User: A small helical binder has to cover a largely greasy patch of helices, strands and loops while accommodating the polar and charged side chains scattered through it. How does that play out on the RTX toxin-activating lysine-acyltransferase from an unclassified Duganella?

The target sequence is: MSKSLIVICPKVAPSQKSEAELLGAMVWLWMNSSTHCRCPLEDLHRLLMPAIKTGQFVLALQNDETQQPVGLMTWANLTPEAELRYLQTLDRTLQPRDWEEGDRPWILDIVAPFGDISPLVSAIRHVLPMGSFRSLYHRGHETGLKVQHFKCLGVTKAEQAHYWASRPLPQNFNK

The starting minibinder is: DIELVVLLAVFQMRINAIILARKEYIKNKKKKVSKEEEEKSLEKLEREIESFLKFMAIQLRAYLDADDDLEEWVDHFQ

Expert: The binder meets this surface with all three of its helices. Every structure and binding outcome here is computed, and none is measured.

User: What does changing the binder's aspartate 75 to tryptophan do? In helix 3, it only grazes target Arg139.

Expert: Predicted binding is unchanged, so the starting sequence remains the working design. Trp75 hydrogen bonds to Arg139 through the backbone, which needs no particular side chain.

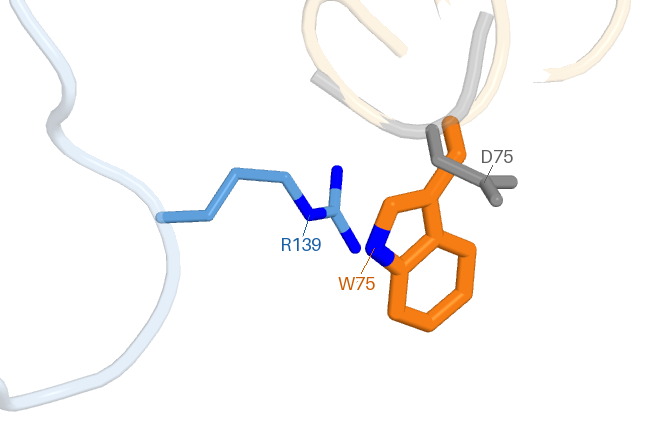
Aspartate 75 to tryptophan beside Arg139, with the old side chain gray, the new one orange and target residues blue. Here and below, any dashes link polar atoms that lie close in one sampled model; a bond that most other predictions lack is treated as absent in the text.

User: What about glutamate 48 to glutamine with tryptophan 73 to glutamine? Glu48, in helix 2, has no lasting contact. Trp73, in helix 3, lies against target Ile107, Val121, Ile124, Arg125, Phe150, Lys151 and Cys152, and hydrogen bonds to the Lys151 backbone.

Expert: Predicted affinity increases, and this mutant becomes the working design. Gln48 brushes target Pro14, while Gln73 keeps the backbone bond and rests against Phe150 and Lys151. Binder Val74 now reaches target Val121, perhaps because the smaller neighbor lets the helix settle differently. Neither substitution is tested alone, so neither can take the credit.

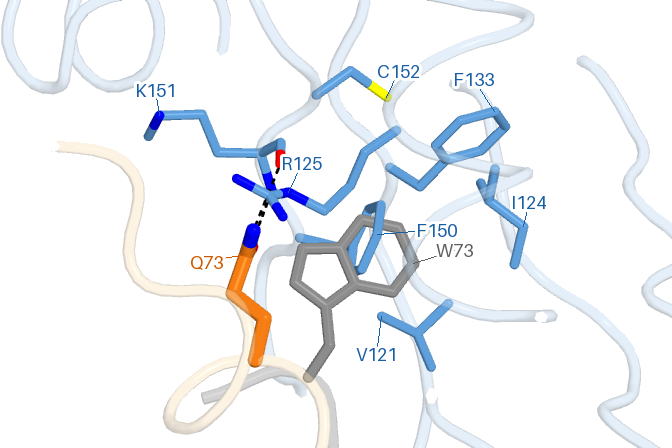
Tryptophan 73 to glutamine near target Val121, Arg125, Phe150 and Lys151.

User: And arginine 14 to lysine, in helix 1? The arginine skims target Val12 and Val127.

Expert: There is no predicted gain or loss. Lys14 leans on Val12 and hydrogen bonds to its backbone, but binder Val6 and Met13 lose some packing, possibly offsetting that. Arg14 stays.

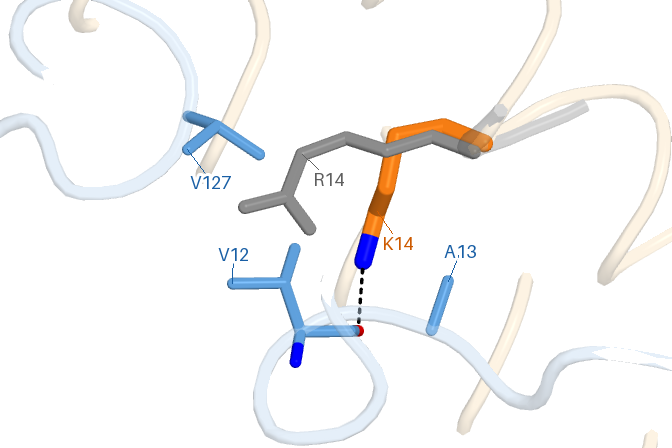
Arginine 14 to lysine beside target Val12, Ala13 and Val127.

User: Helix 3's Phe77 sits among target Ile107, Ile110, Val121 and Phe150. What happens with phenylalanine 77 to tyrosine?

Expert: Predicted affinity holds level, and Phe77 is kept. The tyrosine retains Ile110 and Phe150, meets target His138 and hydrogen bonds to Ser135, but leaves Ile107 and Val121. It seems to trade greasy contact for polar contact about evenly.

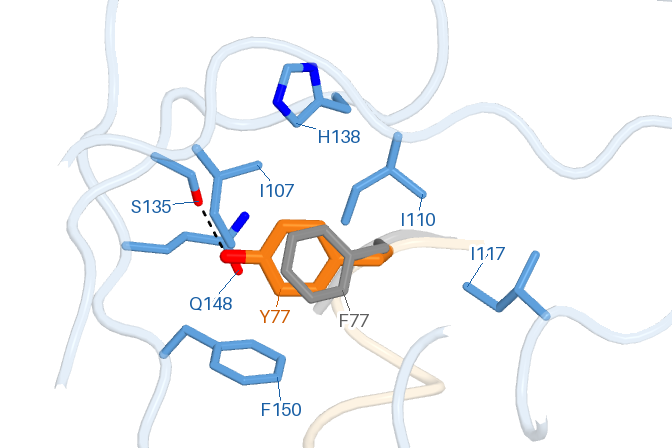
Phenylalanine 77 to tyrosine among target Ile107, Ile110, Ser135, His138 and Phe150.

User: Its neighbor His76 rests on target Gln148. How does histidine 76 to phenylalanine fare?

Expert: It is predicted to bind about as well, so His76 remains. The new residue adds contact with target Phe150 and a backbone hydrogen bond to Gln148. Either ring apparently suits this strand surface.

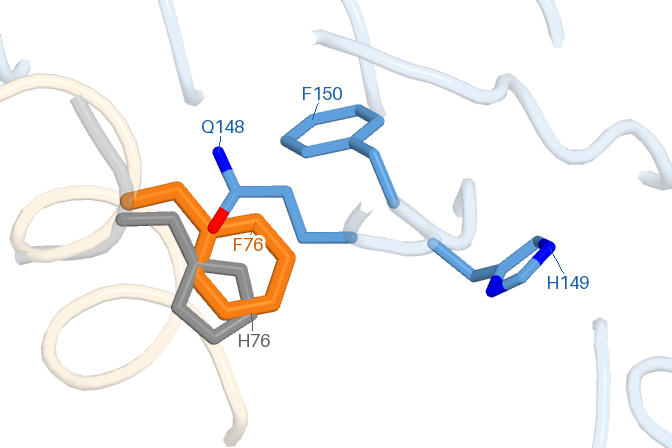
Histidine 76 to phenylalanine by target Gln148, His149 and Phe150.

User: In helix 1, Ala9 faces target Leu5 and Val7. What about alanine 9 to methionine?

Expert: The predicted loss is large, and the mutant is dropped. Met9 touches target Ser4 and Leu5 but no longer Val7. Binder Val5 loses Ser4 and Leu5, and binder Val6 loses target Pro119. Alanine's methyl group lets a helix lie close to a strand, and the longer chain probably pries them apart.

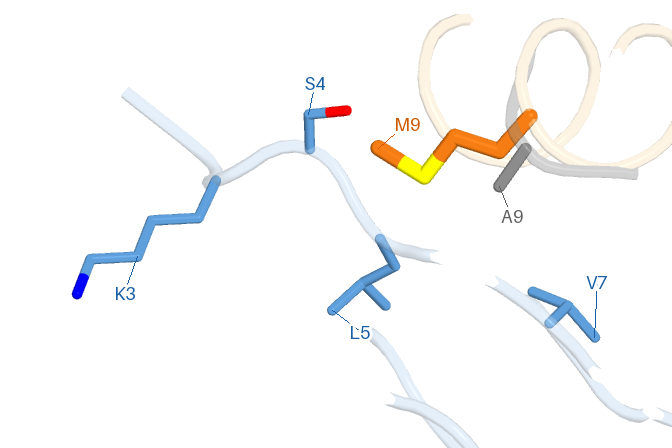
Alanine 9 to methionine against target Ser4, Leu5 and Val7.

User: Consider methionine 13 to leucine with alanine 62 to leucine. Met13, in helix 1, contacts target Val7, Ile8, Cys9, Val12, Ala13 and Val127. Ala62, in helix 2, touches target Leu153.

Expert: Predicted binding is reduced, so both are discarded. Leu13 gives up Ile8, Cys9 and Val127, while Leu62 still meets only Leu153. A branched leucine may fit less well than a long, flexible methionine, but added bulk at 62 could also be responsible.

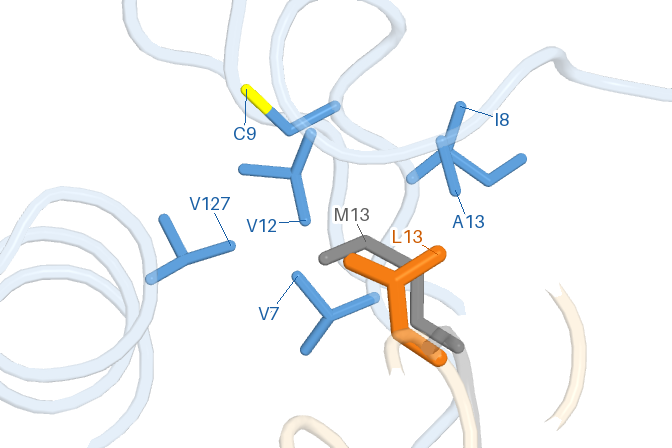
Methionine 13 to leucine among target Val7, Ile8, Cys9, Val12, Ala13 and Val127.

User: Phe55, in helix 2, lies on target Pro129. What comes of phenylalanine 55 to tryptophan?

Expert: This mutant is predicted to bind better and becomes the working design. Trp55 keeps Pro129 and hydrogen bonds to the backbone of target His126, and binder Gln59 also bonds to that histidine. The indole likely helps by pairing a flat face for the proline with an NH donor that phenylalanine lacks.

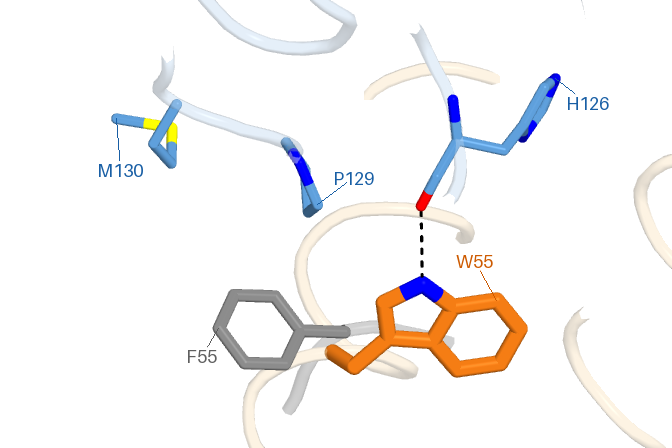
Phenylalanine 55 to tryptophan near target His126, Pro129 and Met130.

User: What of leucine 7 to alanine together with glutamine 59 to alanine? Leu7, in helix 1, grazes target His126, while Gln59, in helix 2, makes that hydrogen bond.

Expert: Predicted affinity is much the same, and the pair is not adopted. Both alanines brush His126, Ala59 also skims target Leu153, and binder Trp55 gains a bond to His126. The glutamine's bond appears dispensable.

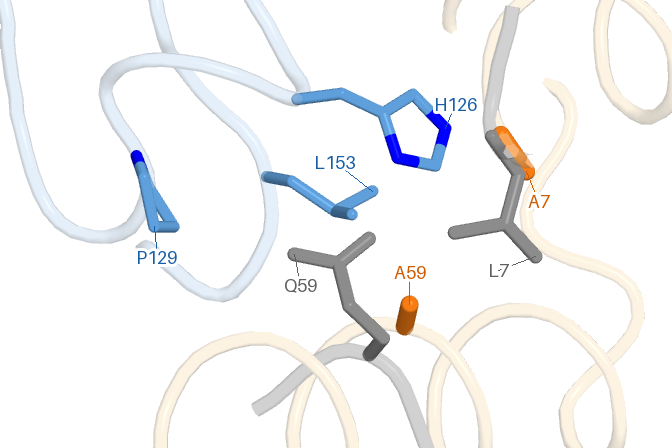
Glutamine 59 to alanine and leucine 7 to alanine, with target His126, Pro129 and Leu153.

User: Farther along helix 1, Leu20 meets target Gln16. Does leucine 20 to isoleucine matter?

Expert: Predicted binding is unaffected, and Leu20 stays. Isoleucine makes the same contact, so the position of the branch seems unimportant.

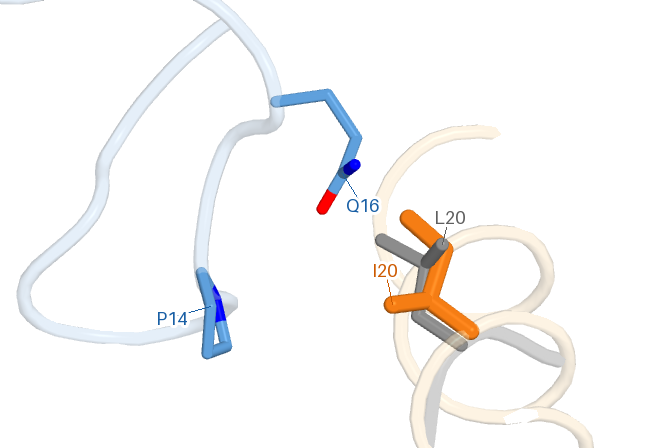
Leucine 20 to isoleucine near target Pro14 and Gln16.

User: And leucine 20 to methionine, at that same Gln16 contact?

Expert: Predicted affinity is again level, leaving the working design as it is. Methionine also finds only Gln16, suggesting a loose contact that several aliphatic shapes can supply.

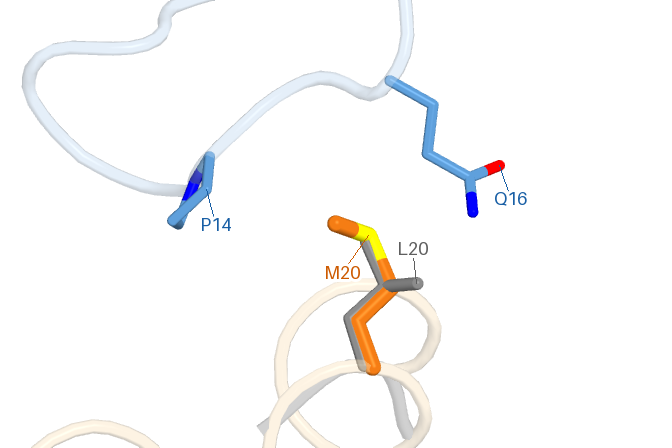
Leucine 20 to methionine near target Pro14 and Gln16.

User: Val5, early in helix 1, touches target Ser4 and Leu5. What does valine 5 to isoleucine bring?

Expert: It brings no predicted change, so Val5 is retained. Isoleucine additionally reaches target Ser2, but a small polar residue at the chain's end probably offers little greasy surface to bury.

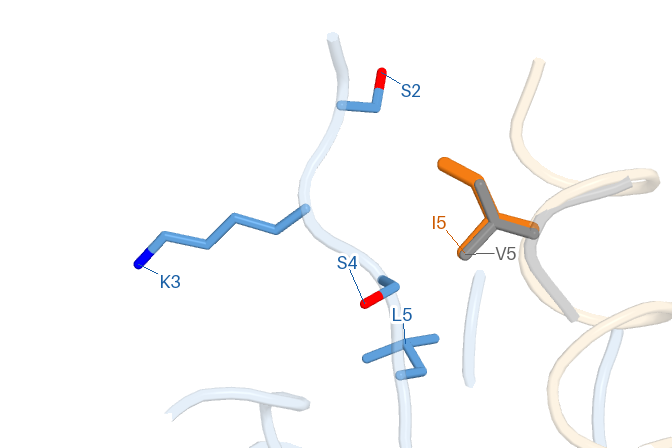
Valine 5 to isoleucine beside target Ser2, Lys3, Ser4 and Leu5.

User: How about leucine 70 to phenylalanine? In helix 3, the leucine lies against target Val121, Ser122 and Arg125.

Expert: The mutant is predicted to bind similarly and is set aside. The ring keeps those partners and adds target Ser118, so there seems to be room here but little reward for filling it.

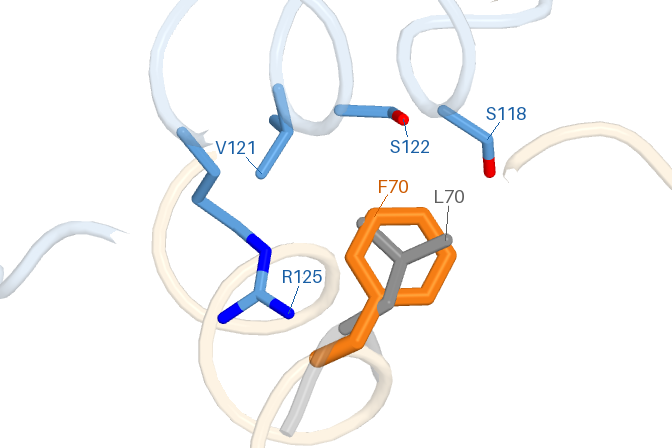
Leucine 70 to phenylalanine against target Ser118, Val121, Ser122 and Arg125.

User: What does leucine 7 to alanine do alone, given the leucine's light contact with target His126?

Expert: Predicted binding is unchanged, and Leu7 remains. Alanine grazes His126 too, suggesting that the longer chain contributes little in this setting.

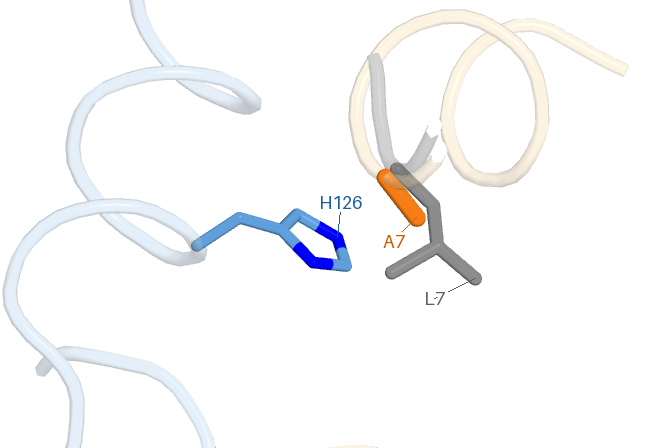
Leucine 7 to alanine beside target His126.

User: And glutamine 59 to alanine alone, at the residue that hydrogen bonds to target His126?

Expert: Predicted affinity is higher, making this the working design. Ala59 only brushes His126 and Leu153, while binder Trp55 gains a bond to His126. Binder Ile2 reaches target Ser118 and binder Arg14 meets target Val12, though binder Glu3 loses hydrogen bonds. The smaller residue may make room around the histidine. However, the same Trp55 bond appears without a predicted gain when Leu7 is also alanine, and the contacts do not explain the difference.

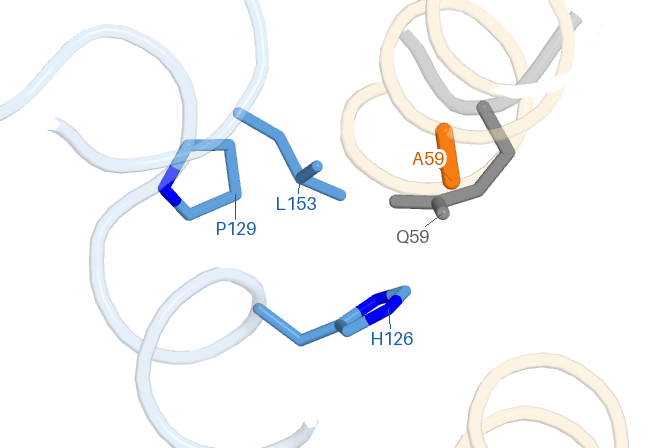
Glutamine 59 to alanine near target His126, Pro129 and Leu153.

User: Which design comes out best overall?

Expert: The one carrying Gln48, Trp55, Ala59 and Gln73 is predicted to bind far better than the start, with a confidently modelled interface.

Its sequence is: DIELVVLLAVFQMRINAIILARKEYIKNKKKKVSKEEEEKSLEKLERQIESFLKWMAIALRAYLDADDDLEEQVDHFQ

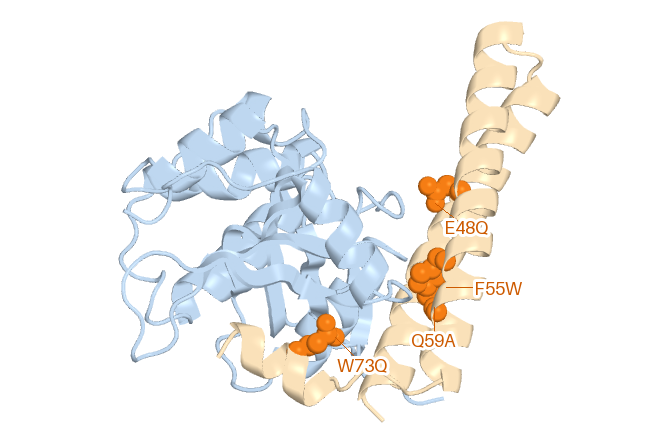
The final complex, with the target pale blue, the binder pale orange and side chains that differ from the start as orange spheres.

User: So what does this target want from a binder?

Expert: The predictions favor a close-fitting, mostly hydrophobic face with well-placed hydrogen bonds. In binder helix 1, that means Val6 and Val10 against the target helix bearing Pro119 and His126, a small Ala9 against target Leu5 and Val7, and Met13 along the target stretch from Val7 to Ala13.

In helix 2, they favor Trp55 at target His126 and Pro129, Ile58 over target Pro129, Met130 and Leu153, and alanine at 59, at least with Leu7 present. In helix 3, Leu70 and Val74 cover target Val121, and an aromatic ring at 77 meets target Ile110 and Phe150. Gln73, adopted together with Gln48, hydrogen bonds to target Arg125 and the Lys151 backbone.

Binder positions 5, 14, 20, 70, 75 and 76 tolerate the substitutions tried without a predicted gain. The predictions argue against leucines at 13 and 62 together and, most strongly, against methionine's bulk at position 9.